User: The landmark of this site is a tryptophan, the only one in the target, sitting on a helix among charged neighbours. The target is RNA polymerase sigma factor 70 region 4 type 2 domain-containing protein, from Archaea, possibly one domain of it. The starting binder is an antibody Fv.
Target: MKNNKKKEEYISIPSHVLKDRTLSVLEALVEYLKEKQNLTYHEISILINRDERNIWTVYSRAKKKRENARKRNKK
Starting design, heavy and light chains: VH: QVQLVESGGGLVQPGGSLRLSCAASGFTFSNGPMSWVRQAPGKGLEWVSAILGNLGLTYYADSVKGRFTISRDNSKNTLYLQMNSLRAEDTAVYYCARLVEGKGPQVYFYVWGQGTLVTVSS VL: QSALTQPASVSGSPGQSITISCTGTSSDVGGYSYVSWYQQHPGKAPKLMIYGDSNRPSGVSNRFSGSKSGNTASLTISGLQAGDEADYYCSSYVSGEIKYVFGTGTKVEIK

This is the structural model for those sequences.
């Protein structure tokens, strides 16, 4: 099977993405790519050279950390 | 709901070319992944090509690599399949499909068009 | 680029349960891929019935259920009805090759 990339994998990440200390650097990166860039797990795996299943786990952790922080702040 | 309508099929001679279109409607044709799947008369489904997300990564079945090109124009809510160097074995109904990520790192064929027939014959 | 293996046909009487198998390898069905199932009536486009091995999309009857064990996925149709007569295809992602594959298809017949 031949699968192509059309150009170099380059995406700019706004520095403010990393300011939130609720998430690890990797979690913040994956959250941004998933939610603001609307990438599939496969696309993210290509961009950052990590297994798709690992990307899924990282994103799931980020979502859980966000939910826990929201609950704490509502008190 | 998303509705997909294929067009551009027809009769073509071996070695010829066709360009298929798939118009999406129902809501914004975002950068979601899309695919072409074909079905030869009386045969099963065969995946042809996919285009993923904002990176525009494209993937092809071995049987069509180098001959077919998937592309899209989000401003027109339209997916394309450029088919060159057509052969008799390319005769099939061609479906476009919207891929959706479910739980986990897999996409599946959520919404299908009704198909457009391509016949490659002398 | 092997298709996933399905029986050519499965038959049952109205009201019975039937099971359709979809057998692949550790690189697709048995890997980290998830299996989906599609129903196709004659002359119609396929319709998604099951995704993620066992999840039903909205609007699909709970008579349809999916499961997976090892390299084999299964679609079970309970309470078999005339409208279930159709061709059924499984699909999977092939690890390491970045491609999608369909099963050979199963015709469900009601007798």
């Amino acid at each position: 099977m031949k699968n192509n990339k059309k150009k170099e994998e380059y995406i700019s990440i706004p520095s403010h993405v990393l300011k939130d200390r609720t998430l690890s650097v990797l979690e913040a990166l994956v959250e941004y790519l998933k939610e603001k860039q609307n990438l599939t797990y496969h696309e993210i795996s290509i961009l950052i050279n990590r297994d798709e299943r690992n990307i899924w786990t990282v994103y799931s952790r980020a979502k859980k950390k966000r939910e826990n922080a929201r609950k704490r702040n509502k008190k | 709901q998303v509705q997909l309508v294929e067009s551009g099929g027809g009769l073509v001679q071996p070695g010829g070319s066709l360009r298929l279109s798939c118009a999406a409607s129902g809501f914004t044709f975002s950068n979601g992944p899309m695919s072409w799947v074909r079905q030869a008369p009386g045969k099963g489904l065969e995946w042809v090509s996919a285009i993923l997300g904002n990176l525009g990564l494209t993937y092809y079945a071995d049987s069509v690599k180098g001959r077919f090109t998937i592309s899209r124009d989000n401003s027109k809510n339209t997916l394309y399949l450029q088919m060159n160097s057509l052969r008799a074995e390319d005769t099939a109904v061609y479906y476009c499909a919207r891929l959706v990520e479910g739980k986990g790192p897999q996409v599946y064929f959520y919404v299908w068009g009704q198909g457009t027939l391509v016949t490659v014959s002398s | 680029q092997s298709a996933l293996t399905q029986p050519a046909s499965v038959s049952g009487s109205p009201g019975q349960s039937i099971t359709i198998s979809c057998t692949g390898t550790s690189s697709d069905v048995g890997g980290y891929s998830y299996v989906s199932w599609y129903q196709q009536h004659p002359g119609k486009a396929p319709k998604l019935m099951i995704y993620g091995d066992s999840n039903r999309p909205s609007g699909v009857s709970n008579r349809f259920s999916g499961s997976k064990s090892g390299n084999t996925a299964s679609l079970t149709i309970s309470g078999l009805q005339a409208g279930d007569e159709a061709d059924y295809y499984c699909s999977s992602y092939v690890s390491g090759e970045i491609k999608y594959v369909f099963g050979t298809g199963t015709k469900v017949e009601i007798k």
What does the start place around that tryptophan?

Expert: Numbering runs sequentially along each chain. The structures and binding effects discussed here are all computed predictions; none has been measured. In the modelled start, heavy P105 and light Y34 pack against the target's W56. Nearby, heavy E101 forms a salt bridge with the target's K34 and uses its side chain to hydrogen-bond the backbone of Y41. Heavy CDR-H2 covers H42, E43 and I46, while light Y93 hydrogen-bonds E52.

User: Take heavy G53 in CDR-H2, which only grazes the target's E43. What does G53->A do?

Expert: This mutant is predicted to bind far more tightly, so it becomes the incumbent. A53 now packs on the target's N38, a contact glycine lacked. The pose shifts: heavy S30 gains a backbone hydrogen bond to N38 and heavy P33 reaches T40 and E43, while heavy L55 lets go of E43. The added methyl probably offers a little more surface without crowding the loop.

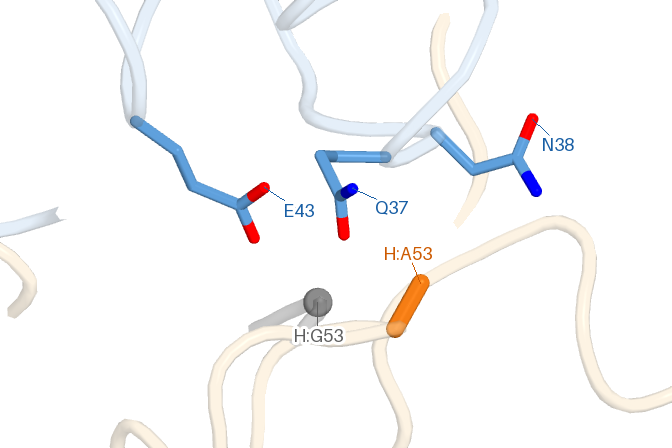
Heavy G53->A, old side chain gray and new one orange, with the target's Q37, N38 and E43 in blue. Only one of the repeated predictions is pictured each time, with dashes for its possible hydrogen bonds; the text follows the consensus of the predictions, so the two can differ.

User: With A53 in place, consider light Y32 in CDR-L1, beside the target's D51 and R53. What about Y32->E?

Expert: The mutant is less likely to bind, by the model, and the incumbent stays. Tyrosine packs on D51 and R53; glutamate only brushes R53. Heavy L55 regains E43, but S30 loses its bond to N38 and P33 leaves E43. A likely factor is the lost aromatic surface, which the new charge doesn't replace in this pose.

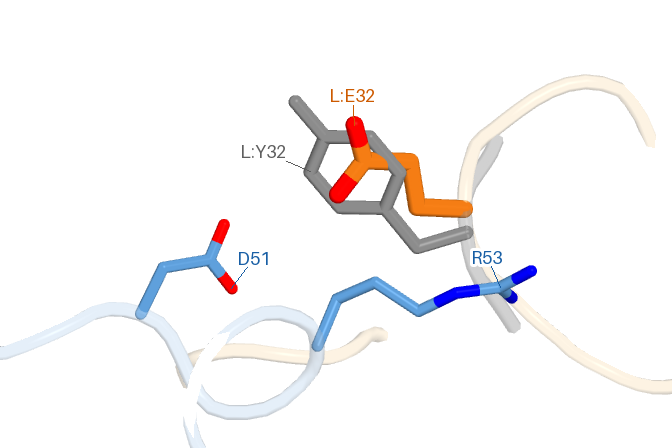
Light Y32->E, the old binder laid onto the new pose, with the target's D51 and R53.

User: Heavy T58 is at the far side of CDR-H2, lightly touching the target's E8. How does T58->N fare?

Expert: It is expected to be a weaker binder, and the incumbent is kept. N58 merely grazes K7 instead, so its own contacts explain little. The losses lie elsewhere: S30's bond to N38, P33's contact with T40 and A53's with N38. Heavy L55 gains L39 in return.

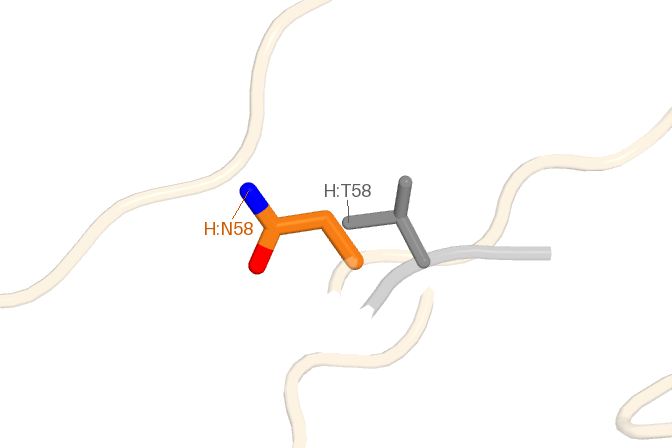
Heavy T58->N, with no target residue close enough to be drawn.

User: Now three changes together: heavy E101->V and P105->V in CDR-H3, plus light Y32->N. What is the result?

Expert: This mutant is predicted to be very harmful, leaving the incumbent in place. Before the changes, E101 pairs with K34, P105 packs on Y41, E52 and W56, and Y32 packs on D51 and R53. The model gives no reliable pose afterwards, so new contacts can't be read. Valine can't carry glutamate's negative charge, which may contribute, but the three effects can't be separated.

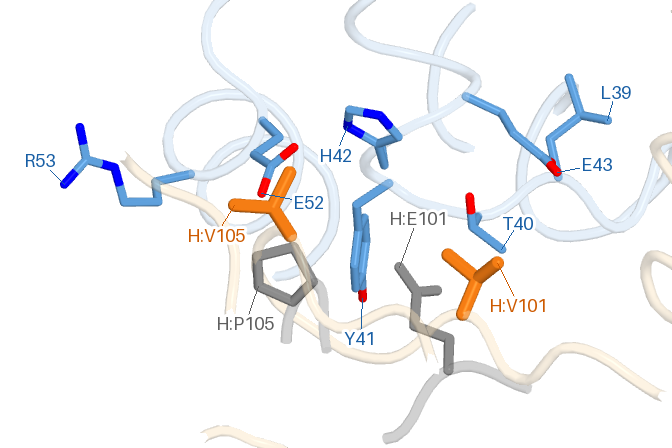
Heavy E101->V and P105->V laid onto the earlier pose, with the target's L39, T40, Y41, H42, E43, E52 and R53.

User: Heavy N31, in CDR-H1, lightly touches the target's N38. What happens with N31->F?

Expert: By the model, the mutant is much less likely to bind, so N31 remains. F31 still only skims N38, while neighbouring A53 loses its packing there and L55 picks up L39. A bulky, greasy ring may suit polar N38 less well than asparagine does, though these small contact changes don't account for so large a drop.

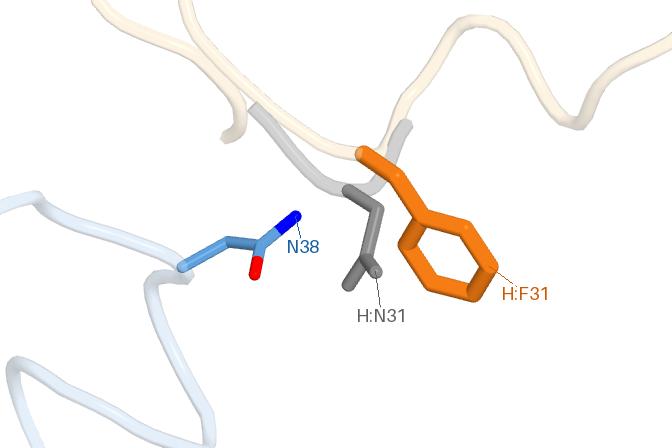
Heavy N31->F beside the target's N38.

User: Light Y100 is in CDR-L3, just within reach of the target's H42. And Y100->K?

Expert: A weaker binder is expected here, and the incumbent carries on. Lysine keeps no lasting contact with the target. As the pose moves, S30 loses its bond to N38 and P33 loses T40 and E43, against gains from heavy N54 on L39 and L57 on I46. Losing the aromatic ring is a plausible cause.

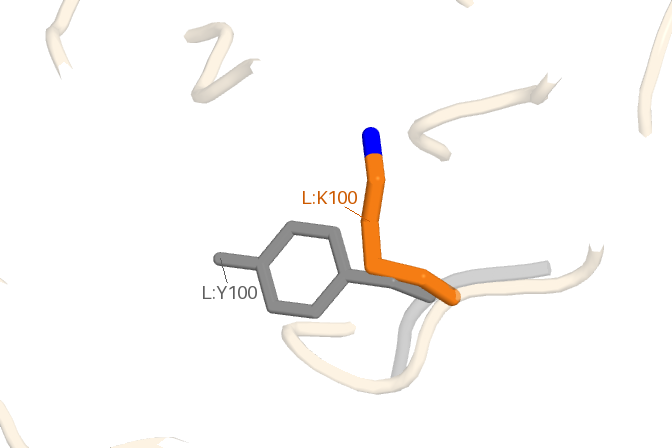
Light Y100->K, the old binder laid onto the new pose, with no target residue close enough to be drawn.

User: Return to heavy E101, the partner of the target's K34, with a single change: E101->H. What then?

Expert: Binding is predicted to be far weaker, and E101 stays. H101 still packs on T40 and Y41, but both the salt bridge with K34 and the side-chain hydrogen bond to Y41's backbone disappear. The likely reason is charge: histidine can't offer lysine a negative partner.

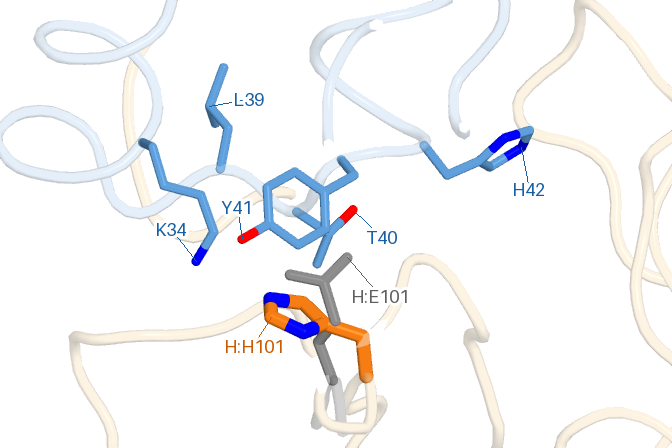
Heavy E101->H, with the target's K34, L39, T40, Y41 and H42.

User: Another trio: heavy G104->Y and P105->E in CDR-H3, with light V94->P in CDR-L3. How does it do?

Expert: The combination is predicted to be severely harmful; the incumbent holds. G104 had grazed Y41 and W56, P105 had packed on Y41, E52 and W56, and V94 had lightly touched H42. No trustworthy pose emerges to show what replaces them. Putting a negative charge near E52 could be unfavourable, but the blame can't be assigned to any one change.

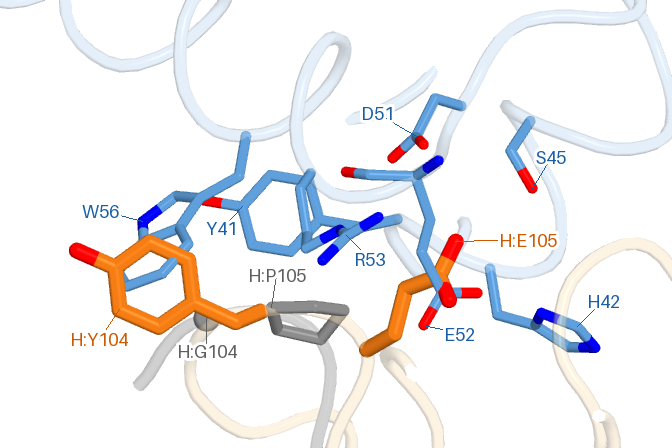
Heavy G104->Y and P105->E laid onto the earlier pose, with the target's Y41, H42, S45, D51, E52, R53 and W56.

User: What if heavy G32->H, Y59->L and P105->Y are combined, across all three heavy CDRs?

Expert: That mutant is much less likely to bind, by the model, and none of its changes is kept. In the incumbent, G32 skims N38, Y59 brushes E8 and L47, and P105 packs on Y41, E52 and W56. The new pose is too uncertain to interpret. Tyrosine is bulkier than proline and may not fit the same space, but this trio doesn't isolate that effect.

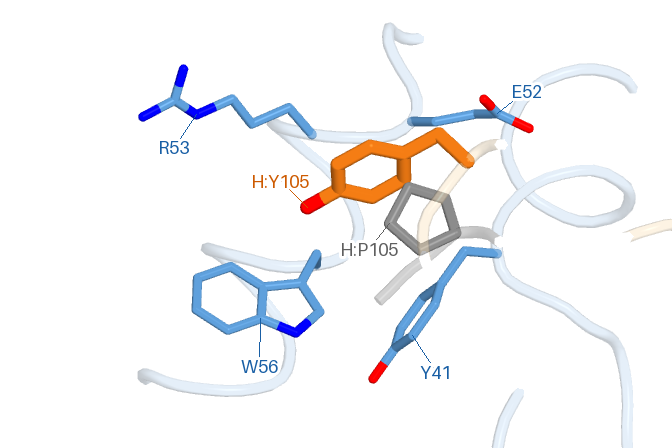
Heavy P105->Y, with the target's Y41, E52, R53 and W56.

User: Heavy S30 in CDR-H1 contributes a backbone hydrogen bond to the target's N38. What does S30->R do?

Expert: It is predicted to bind more weakly, so serine stays. R30 makes no stable contact, and the bond to N38 is gone, as is P33's contact with E43. Heavy N31 now packs on N38 and light I98 on H42. With losses and gains on both sides, the contacts don't settle why arginine falls short.

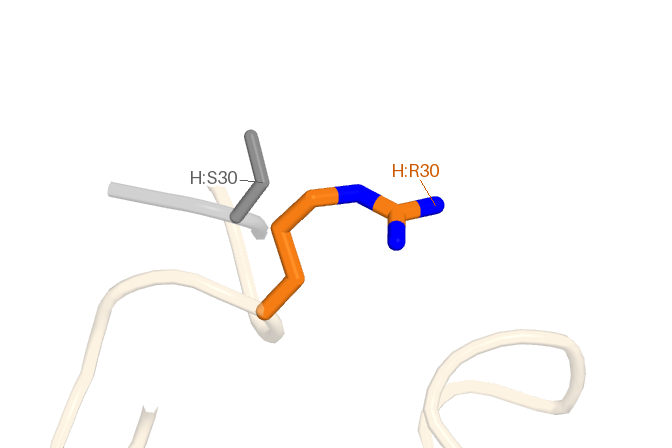
Heavy S30->R, with no target residue close enough to be drawn.

User: Next, heavy S30->T with light Y32->L and V94->L. Does this trio change the picture?

Expert: The trio is predicted to be harmful, and the incumbent survives. T30 and L94 hold no steady contact, while L32 packs on R53 and adds a backbone hydrogen bond to it. I98 gains H42, but P33 loses E43, L52 loses L39 and A53 loses N38. Those losses fit a weaker grip, without showing which change is responsible.

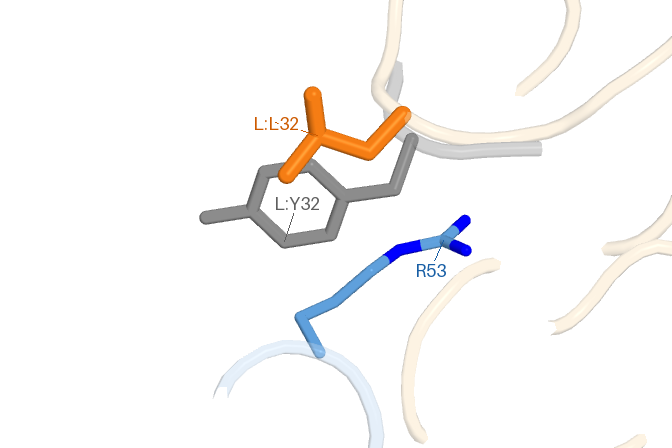
Light Y32->L, the old binder laid onto the new pose, with the target's R53.

User: Consider heavy G32->Q and G104->V with light G96->Q, three glycines at the edge of the contact. What follows?

Expert: Neither gain nor loss is predicted: the mutant looks harmless, but with no advantage the incumbent remains. All three positions make only glancing contact before and after, with Q96 moving from H42 and I46 towards H42, E52 and R53. S30 and P33 lose contacts, while N31 gains a backbone bond to N38 and N54 one to E43. These shifts may roughly cancel.

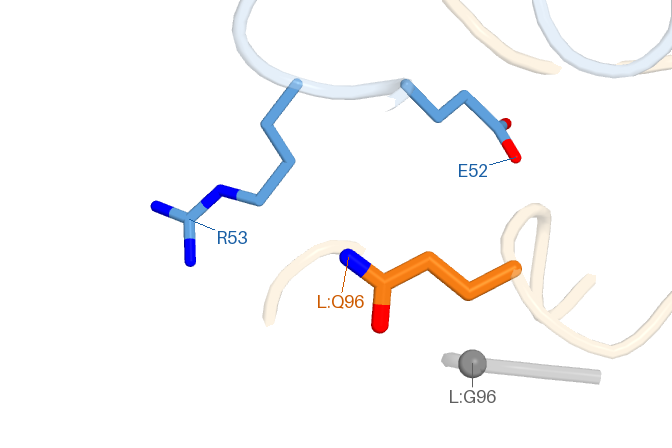
Light G96->Q, the old binder laid onto the new pose, with the target's E52 and R53.

User: Back at light Y100, near the target's H42, what about Y100->N?

Expert: The model makes this one a weaker binder too, so tyrosine is retained. N100, like K100, has no steady contact with the target, and the same S30 and P33 contacts vanish. Heavy N54 compensates in part, bonding to N38 and E43 and packing on L39. Both replacements lack the aromatic ring, which probably matters here.

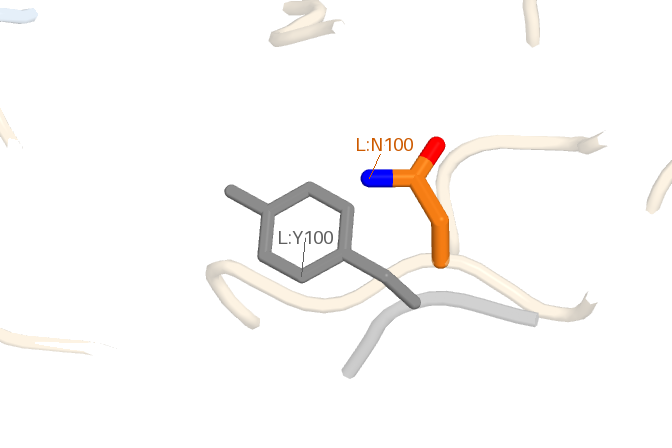
Light Y100->N, the old binder laid onto the new pose, with no target residue close enough to be drawn.

User: Three heavy-chain changes come next: S30->A, G32->L and N54->D. What is expected?

Expert: A much weaker binder, so the incumbent is unchanged. N54 had packed on Q37 and hydrogen-bonded its backbone through the side chain; S30 had its backbone bond to N38, and G32 a slight touch there. The mutant's pose isn't dependable. Aspartate brings a negative charge where asparagine was neutral, a possible problem that this trio can't isolate.

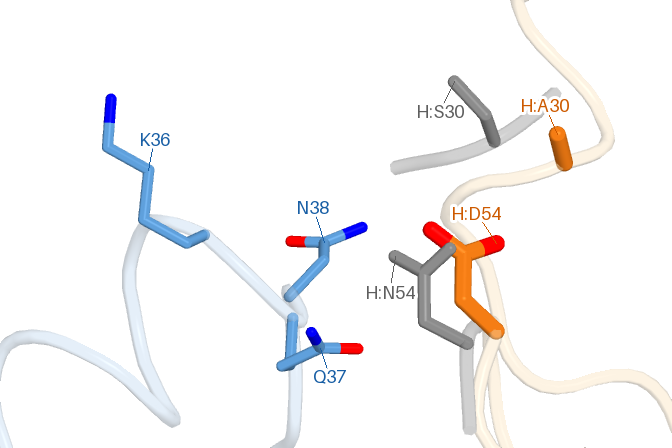
Heavy S30->A and N54->D, with the target's K36, Q37 and N38.

User: Now heavy S30->N, light Y32->E and light I98->P together. How does this mutant compare?

Expert: It is predicted to bind more tightly, and all three changes carry forward in a new incumbent. E32 now packs on R53 and forms a salt bridge with it, as opposite charges can. P98 trades E43 and I46 for H42, and A53 gains L39 plus a backbone bond to E43. N30 has no steady contact. Since Y32->E alone was predicted to hurt, the benefit seems to depend on its companions, but their shares are unknown.

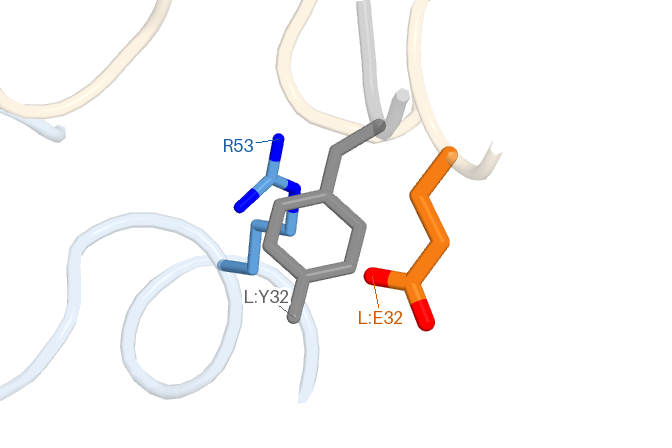
Light Y32->E, the old binder laid onto the new pose, with the target's R53.

User: On that background, try heavy E101->K and K103->W with light G96->E. What is the verdict?

Expert: Strongly harmful, by prediction, and the incumbent stands. E101 had paired with K34, K103 had packed on W56, and G96 had made a backbone hydrogen bond to E52. No reliable pose replaces them. Lysine at 101 would set positive against positive at K34, a likely penalty, though the other changes may share the blame.

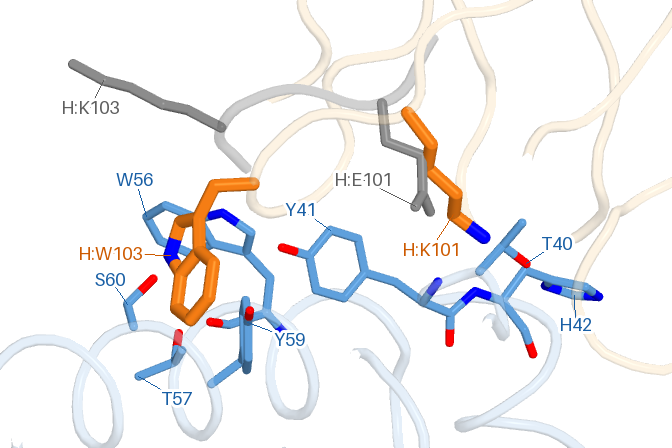
Heavy E101->K and K103->W laid onto the earlier pose, with the target's T40, Y41, H42, W56, T57, Y59 and S60.

User: A gentler test of the same position is heavy E101->D, which keeps the negative charge. What does that do?

Expert: Even this mutant is expected to be a far weaker binder, so glutamate stays. D101 keeps the salt bridge with K34, the bond to Y41's backbone and the packing on T40 and Y41. However, it brings a like charge close to E52, and nearby A53, K103 and P105 lose contacts with L39, W56 and Y41. The shorter side chain may draw the loop into a poorer fit.

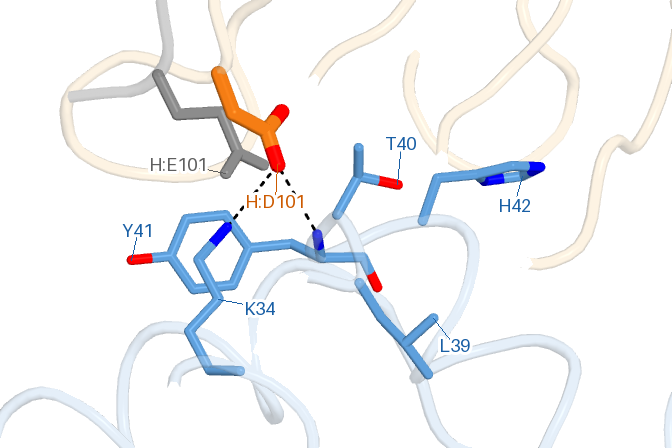
Heavy E101->D, with the target's K34, L39, T40, Y41 and H42.

User: Heavy Q106, late in CDR-H3, has no steady contact with the target. What about Q106->S?

Expert: This change is predicted to be helpful, and S106 joins the incumbent. Serine doesn't touch the target steadily either, so the contacts don't explain the gain. An effect on the loop itself is possible but not shown.

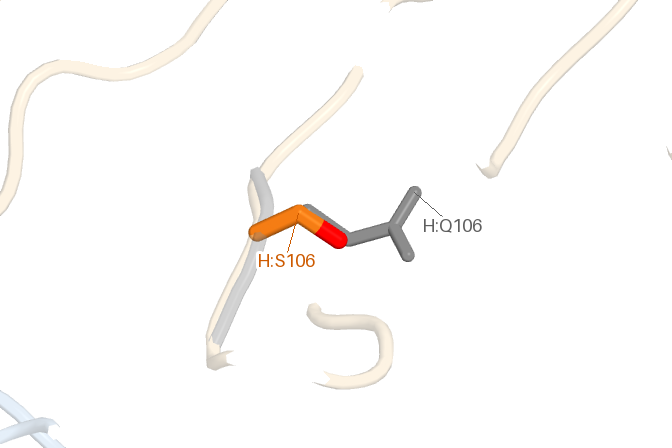
Heavy Q106->S, with no target residue close enough to be drawn.

User: Which design comes out best overall, and what does it teach about this target?

Expert: The best is the last incumbent, carrying heavy N30, A53 and S106 with light E32 and P98. It is predicted to bind far more tightly than the start.
Best design, heavy and light chains: VH: QVQLVESGGGLVQPGGSLRLSCAASGFTFNNGPMSWVRQAPGKGLEWVSAILANLGLTYYADSVKGRFTISRDNSKNTLYLQMNSLRAEDTAVYYCARLVEGKGPSVYFYVWGQGTLVTVSS VL: QSALTQPASVSGSPGQSITISCTGTSSDVGGESYVSWYQQHPGKAPKLMIYGDSNRPSGVSNRFSGSKSGNTASLTISGLQAGDEADYYCSSYVSGEPKYVFGTGTKVEIK

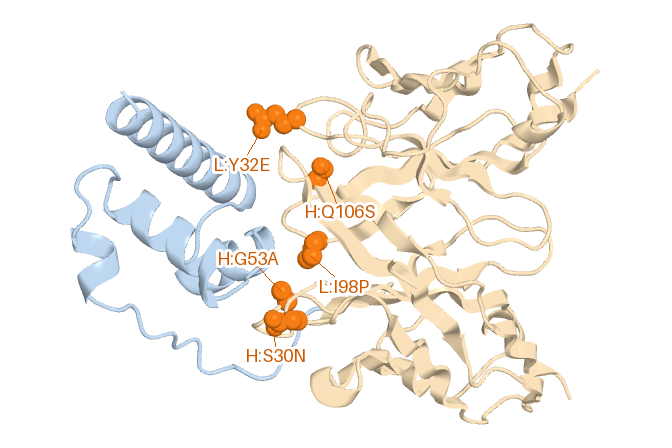
The whole complex, target pale blue and binder pale orange, with side chains that differ from the start as orange spheres.

User: So what does this target want from a binder?

Expert: The predictions favor an acid of the right length facing K34. Heavy E101 is the clearest case: histidine and aspartate each weaken predicted binding greatly on their own, and valine and lysine fail in combinations. Charge alone isn't enough.

Around Y41, E52 and W56, they favor keeping compact, nonpolar heavy P105. Valine, glutamate and tyrosine there all accompany large predicted losses, but always alongside other changes. Heavy K103 also packs on W56.

Across H42, E43 and I46, CDR-H2 supplies greasy L52, L55 and L57, plus Y59, which both packs on H42 and hydrogen-bonds it. Small A53 is favored over glycine, and neutral, polar N54 suits the Q37 and N38 stretch, though its one replacement came in a trio. Phenylalanine at heavy 31 is best avoided.

On the light chain, Y93 and S95 offer hydrogen bonds to E52 and R53, and Y100 is better left aromatic. Glutamate at 32 can pair with R53, but is favored only together with heavy N30 and light P98. Arginine at heavy 30 is disfavored. Finally, S106 is a reminder that a residue without target contacts can still matter to the prediction.